# Reshaping a minibinder against a Dysgonomonas adhesin-like protein

One methionine of the target meets the starting binder in two ways: its backbone hydrogen-bonds to a binder strand, and two aromatic side chains rest against it. The target is a surface-adhesin protein E-like domain-containing protein from an unclassified Dysgonomonas, and the binder has 63 residues.

Target: MHKILFSFVFIFTTFLTYAQNTIDDKWKLFAVTEDGVEVYLDTTSIKRVNNEYRVLSKKVYATALAKENYKETFVAAFSKTEKKPEKVAKKMKRWDDLAYTIVEYSFDCLNKRFRTLTITDYSSKNKEIVKTKTPKNRGWTNIEGDDMGDLMRFFVCDYEQ

Starting binder: MYSRLRRRKRKFDLDVLERLAERSNDPFTRRLLKKIKELKKKGITFIDYFEDFILENAEAILQ

The two are predicted to dock like this:
């Protein structure tokens, strides 16, 4: 009968992880990509700033593939100016313990567009790896159809109906 | 002046999201499920997901 006991321990451990995420409650699952990026919105972060609405999103890289795919964008960027692979690999060491990214968005609900304000990569120990800010009035994306921007707009722009 | 932000399109499957979301009963998730069902009635089963990354700023980040 020890096999049943092992099953309960495994299930209990999984349940504790899930319960901790729901107890924190501000991070609501919003999307899951094919390669295993879990995308959350912080429903408590939605706030009006002038004529725009801001929101935080958390992208959890739940699989090795998801981490590798995100890191590949930096490998490609570094490889444009650094031709020696070992120097690119040295630059990439900063992301060795990548766990999640927090993105701040701003929505222009009237004109149906949004922009990214900041992107911050974090380690599994919650340490900032890198933070990038987008200049104001740059990087606007028009919301033209049924995509992630429109789905976010649905929650962000109609927050207080 | 350049876009310091690049986007890579990925997709997420609305059927997968619906199955995961049906395990919760909070008001946000119920509203999400209603929106998913509306999208599926339009024949939409996949949503473009934009992965934001910083192409032109990578060198500046490491300095």
């Amino acid at each position: 009968m020890h096999k049943i006991l092992f099953s309960f321990v495994f299930i209990f451990t999984t349940f504790l992880t899930y319960a901790q995420n729901t107890i924190d409650d501000k991070w609501k699952l919003f999307a899951v990509t094919e390669d295993g990026v879990e995308v959350y919105l912080d429903t408590t972060s939605i706030k009006r700033v002038n004529n725009e609405y801001r929101v935080l999103s958390k992208k959890v890289y739940a699989t090795a593939l998801a981490k590798e795919n995100y890191k590949e964008t930096f490998v490609a960027a570094f490889s444009k100016t650094e031709k020696k692979p070992e120097k690119v690999a040295k630059k990439m060491k900063r992301w060795d313990d990548l766990a999640y990214t927090i993105v701040e968005y701003s929505f222009d609900c009237l004109n149906k567009r949004f922009r990214t304000l900041t992107i911050t990569d974090y380690s599994s120990k919650n340490k900032e790896i890198v933070k990038t800010k987008t200049p104001k009035n740059r990087g606007w994306t028009n919301i033209e159809g049924d995509d992630m921007g429109d789905l976010m707009r649905f929650f962000v722009c109609d927050y207080e109906q | 002046m350049y876009s310091r932000l690049r986007r890579r399109k990925r997709k997420f499957d609305l059927d997968v999201l619906e199955r995961l979301a049906e395990r919760s009963n909070d008001p946000f998730t119920r509203r999400l499920l209603k929106k998913i069902k509306e999208l599926k009635k339009k024949g939409i089963t996949f949503i473009d997901y934009f992965e934001d990354f910083i192409l032109e700023n990578a060198e500046a980040i490491l300095q």

All structures and binding changes here are computed, not measured in the laboratory. Each mutant is made from and compared with the working design, the best so far. Positions refer to the binder, while labels such as M148, the methionine above, denote target residues unless marked otherwise.

## 1. Positions 32 and 49

With L to Y at position 32 and Y to Q at position 49, the binder is predicted to associate far less readily. In the working design, the helix 2 leucine touches L151 and F155, and the strand 2 tyrosine touches T33 and M148. The mutant cannot be placed reliably, so neither swap can be singled out.

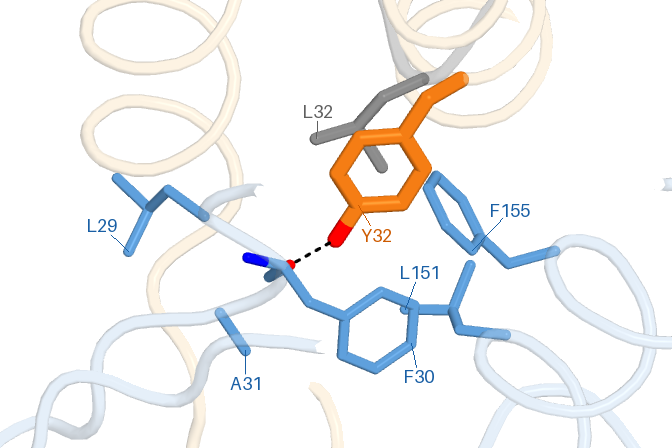
L to Y at position 32, with the old side chain gray, the new one orange, and target residues including L151 and F155 blue. Each close-up shows one of several predicted models, with close polar atoms joined by dashes; the description keeps to bonds found in a majority of the models.

## 2. Position 8

For R to Q at position 8, the predicted verdict is neutral. This loop residue grazes N69 as arginine and T73 as glutamine, so probably little depends on it. The working design stays.

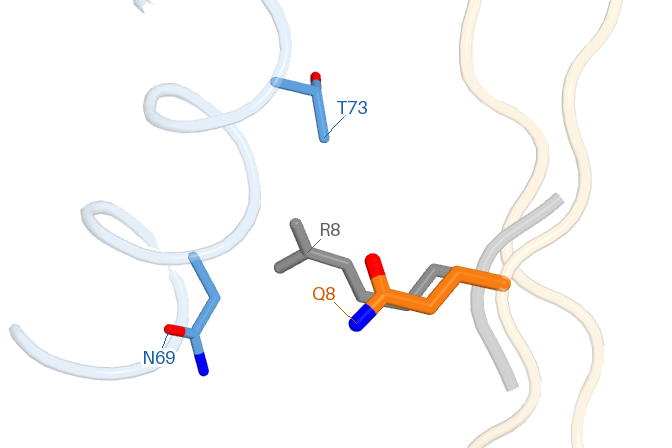
R to Q at position 8, near N69 and T73.

## 3. Position 61

Swapping I to L at position 61 leaves predicted binding about where it was. The helix 3 leucine keeps isoleucine's contact with V130, adds F74 and T132, and forms a backbone hydrogen bond with R94. More contacts bring no clear benefit, and isoleucine remains.

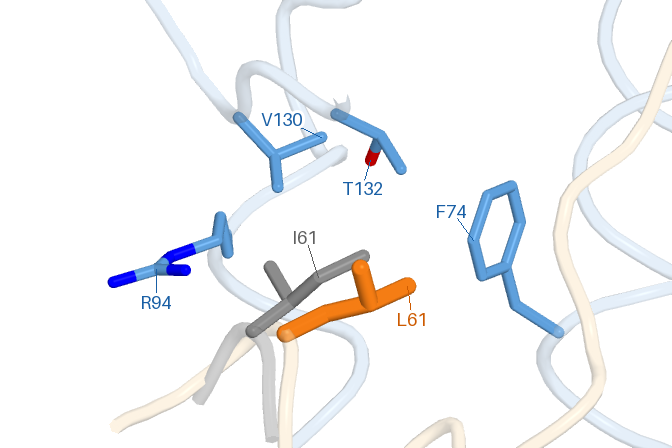
I to L at position 61, among F74, R94, V130 and T132.

## 4. Positions 57 and 60

The predicted effect of N to R at position 57 and A to R at position 60 is to improve binding. Both lie in helix 3, where asparagine only brushes T132 and alanine has no steady partner.

Arginine 57 forms a salt bridge with D121, hydrogen-bonds to Y70, T132 and the backbones of I119 and V130, and lies against I119 and T132. Its long chain and several hydrogen-bond donors seem well suited to this pocket. Arginine 60 reaches P135. Both swaps enter the working design.

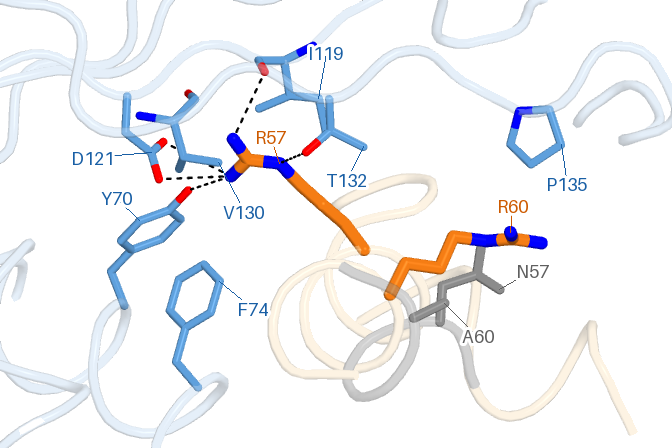
N to R at position 57 and A to R at position 60, with the old binder overlaid on the new pose near Y70, D121, T132 and P135.

## 5. Position 12

With F to I at position 12, the binder is expected to associate more readily. This strand 1 residue keeps A31, V32 and M148 as partners and trades L151 for T33. Isoleucine's branched shape favors strands and may fit here better than a ring. The swap is kept.

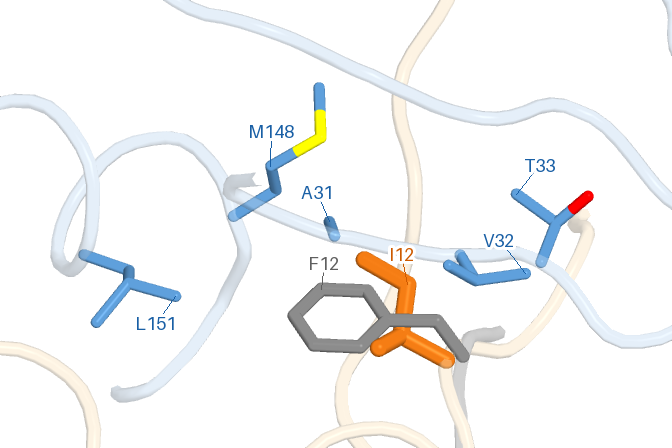
F to I at position 12, beside A31, V32, T33, M148 and L151.

## 6. Positions 17 and 62

For L to F at position 17 and L to Q at position 62, the computed verdict is a loss. In helix 1, phenylalanine adds L29 to the contacts with F30 and A31, but binder L20 loses L29. In helix 3, glutamine stays against F78 and replaces packing on T81 with a hydrogen bond. The ring may crowd its neighbor, or the amide may suit F78 poorly. Neither is kept.

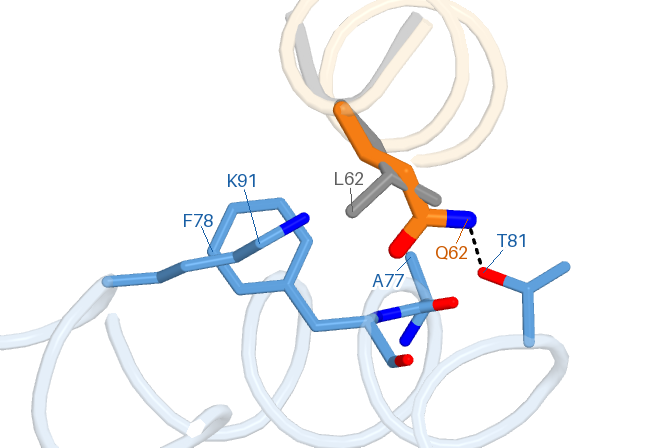
L to Q at position 62, near A77, F78 and T81.

## 7. Positions 31, 44 and 62

Together, R to M at position 31, I to K at position 44 and L to A at position 62 shift predicted binding favorably. In helix 2, methionine gives up arginine's hydrogen bond to the F154 backbone but adds Y159 to its contacts with F154 and F155, plausibly a good setting for a flexible nonpolar chain.

The loop lysine exchanges packing on D146 for a salt bridge with D147. Alanine sits against A77 and F78, where leucine met F78 and T81. The credit cannot be divided, and all three are carried forward.

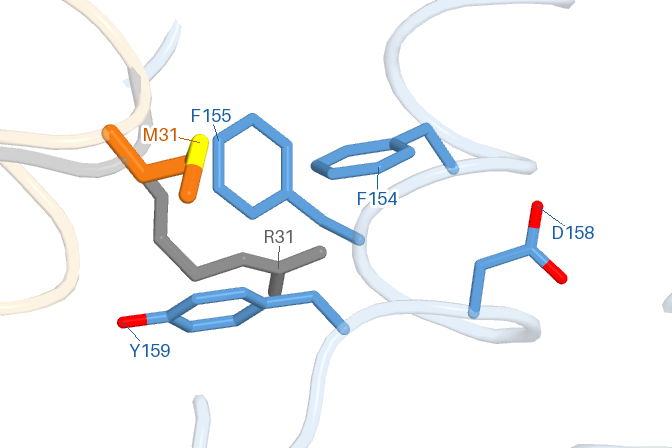
R to M at position 31, beside F154, F155, D158 and Y159.

## 8. Positions 12 and 58

What Y in place of I at position 12 and S in place of A at position 58 do to predicted binding is reduce it. Tyrosine loses V32 and the binder shifts, while the helix 3 serine keeps alanine's partners, T73 and F74. A ring may again be awkward at position 12, though serine's added polarity could also contribute. Both are dropped.

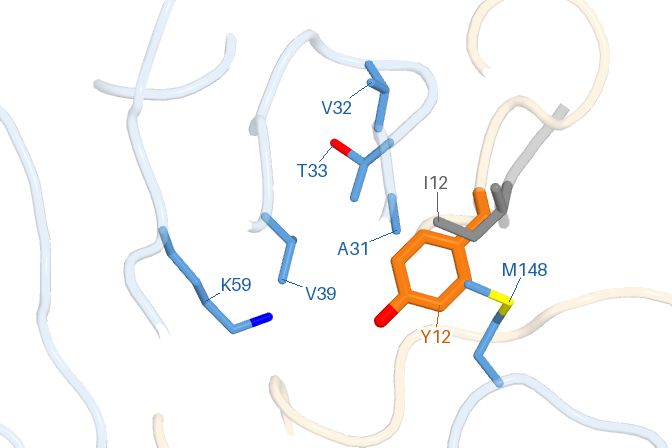
I to Y at position 12, near A31, V32, T33 and M148.

## 9. Positions 11, 49 and 57

The mutant with K to R at position 11, Y to F at position 49 and R to N at position 57 is predicted to associate less readily. The strand 1 arginine retains the backbone pairing with E34 and adds a salt bridge to it. Phenylalanine, like tyrosine, rests on M148. Asparagine still touches I119 and T132 but loses the D121 salt bridge and every hydrogen bond except that to T132, the likeliest cause. None is kept.

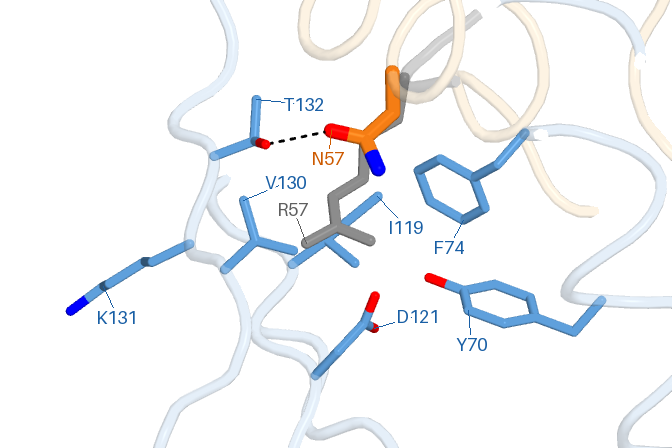
R to N at position 57, among Y70, I119, D121, V130 and T132.

## 10. Positions 17, 26 and 28

For L to V at position 17, D to V at position 26 and F to W at position 28, the predicted verdict is a large loss. Valine 17 no longer reaches F30, and loop valine 26 forfeits the salt bridge with K28. The helix 2 tryptophan keeps K28, L41, T43 and F155, adding F30, Y159 and a hydrogen bond to the L29 backbone. These additions may be outweighed, or the larger ring may itself fit badly. The working design stands.

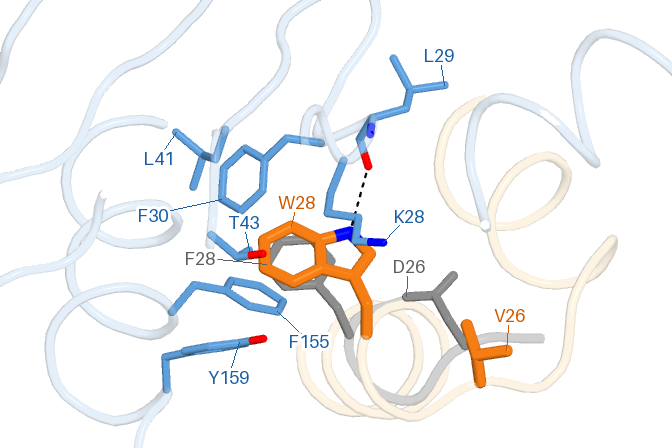
F to W at position 28 and D to V at position 26, near K28, F30, L41 and F155.

## 11. Positions 31 and 57

Placing M to R at position 31 and R to N at position 57 in the working design shifts predicted binding very unfavorably. Arginine 31 leaves Y159, though it hydrogen-bonds to the F154 backbone and pairs with D158. Asparagine 57 again loses most of the polar network. The new salt bridge apparently cannot compensate, and neither reversal is kept.

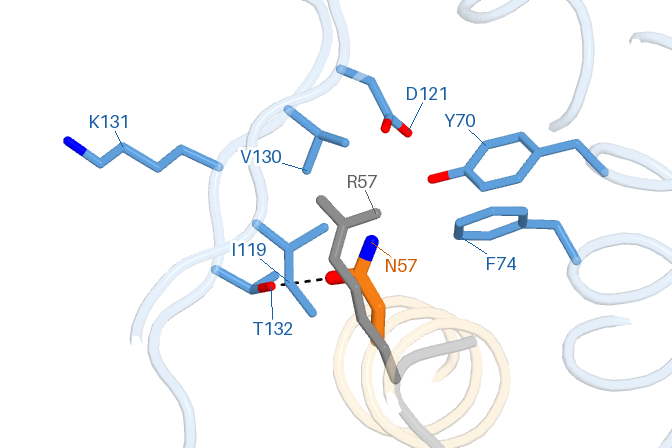
R to N at position 57, beside Y70, F74, D121 and T132.

## 12. Position 61

The predicted effect of I to V at position 61 is essentially nothing. Valine keeps F74 and exchanges V130 and T132 for W95. With leucine also neutral, this position appears to accept several aliphatic shapes. Isoleucine stays.

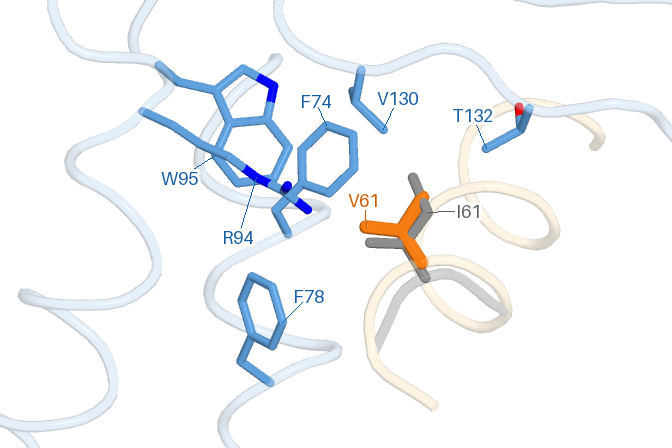
I to V at position 61, among F74, W95, V130 and T132.

## 13. Positions 44 and 56

With K to H at position 44 and E to D at position 56, the binder is expected to associate about as readily. Histidine replaces the D147 salt bridge with packing and a hydrogen bond to D146, and the helix 3 aspartate preserves the salt bridge with R138. Lysine's pairing thus looks replaceable. The working design is unchanged.

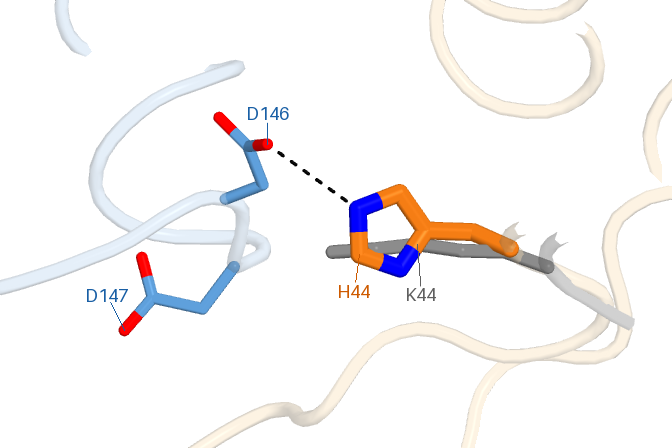
K to H at position 44, beside D146 and D147.

## 14. Positions 35 and 51

For K to L at position 35 and E to M at position 51, the computed verdict is a large loss. The helix 2 leucine keeps F154 but trades L151 for F155. The loop methionine touches Y70 and gives up glutamate's salt bridge with K59. Losing that charge pair or lysine's reach may be costly, but the two cannot be separated. Both are discarded.

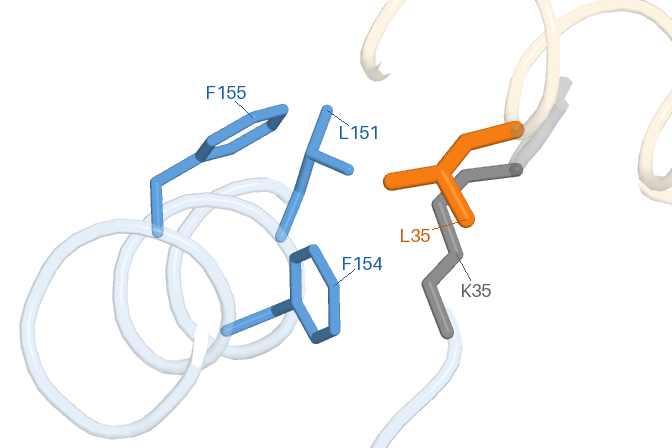
K to L at position 35, near L151, F154 and F155.

## 15. Positions 31 and 60

Introducing M to R at position 31 and R to A at position 60 shifts predicted binding unfavorably. Arginine keeps F154 and F155 but loses Y159, and alanine cannot reach P135. The backbone hydrogen bond between binder D48 and M148 also disappears. Either swap could be responsible, and neither is retained.

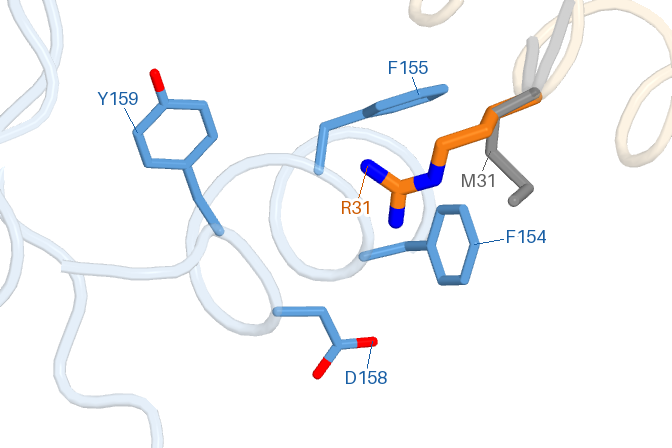
M to R at position 31, near F154, F155, D158 and Y159.

## 16. Position 28

The predicted effect of F to L at position 28 is to reduce binding sharply. Leucine keeps T43 and F155 and gains Y159, but loses K28 and L41. Binder L17 also leaves F30, and binder M31 leaves Y159. Phenylalanine's flat ring probably spans this patch and steadies neighboring contacts, so it stays.

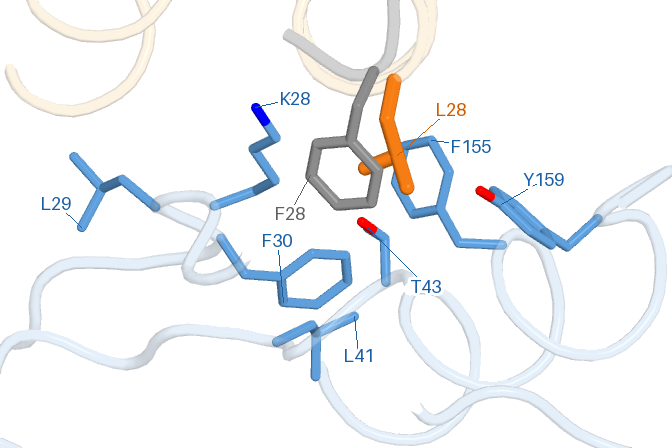
F to L at position 28, among K28, L41, T43, F155 and Y159.

## What the target wants from a binder

The best design is mutant 7, predicted to bind far better than the start and modelled with a confident interface. It carries isoleucine 12, methionine 31, lysine 44, arginines 57 and 60, and alanine 62.

Final binder: MYSRLRRRKRKIDLDVLERLAERSNDPFTRMLLKKIKELKKKGKTFIDYFEDFILERAERIAQ

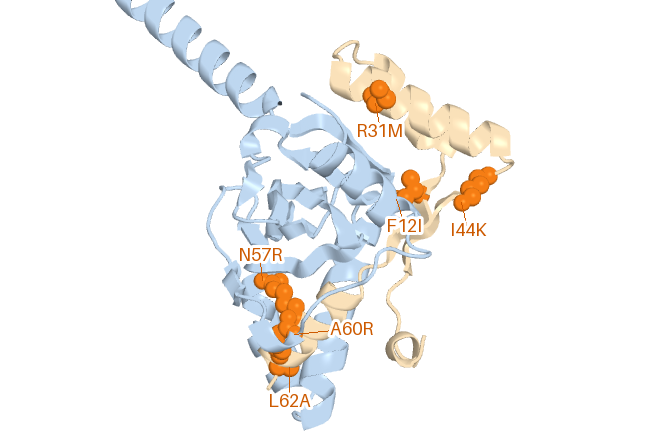
The final complex, with the target pale blue, the binder pale orange, and side chains that differ from the start as orange spheres.

Single swaps give the firmest guidance: the predictions favor phenylalanine at position 28, against L41 and F155, and isoleucine at position 12, against A31, V32, T33 and M148. Combined swaps point to arginine at position 57 for the polar pocket around D121 and methionine at position 31 for the aromatic patch of F154, F155 and Y159. Arginine 60 and alanine 62 accompany predicted gains but are never tested alone. The modelled interface also rests on backbone pairing of position 11 with E34 and position 48 with M148.

Positions 8, 44, 56 and 61 tolerate the alternatives tried. The predictions argue against leucine at position 28, a ring at position 12 and shortening arginine 57. Less certainly, they discourage replacing leucines 17 and 32, putting glutamine at position 49, or exchanging the charged residues at positions 26, 35 and 51 for nonpolar ones.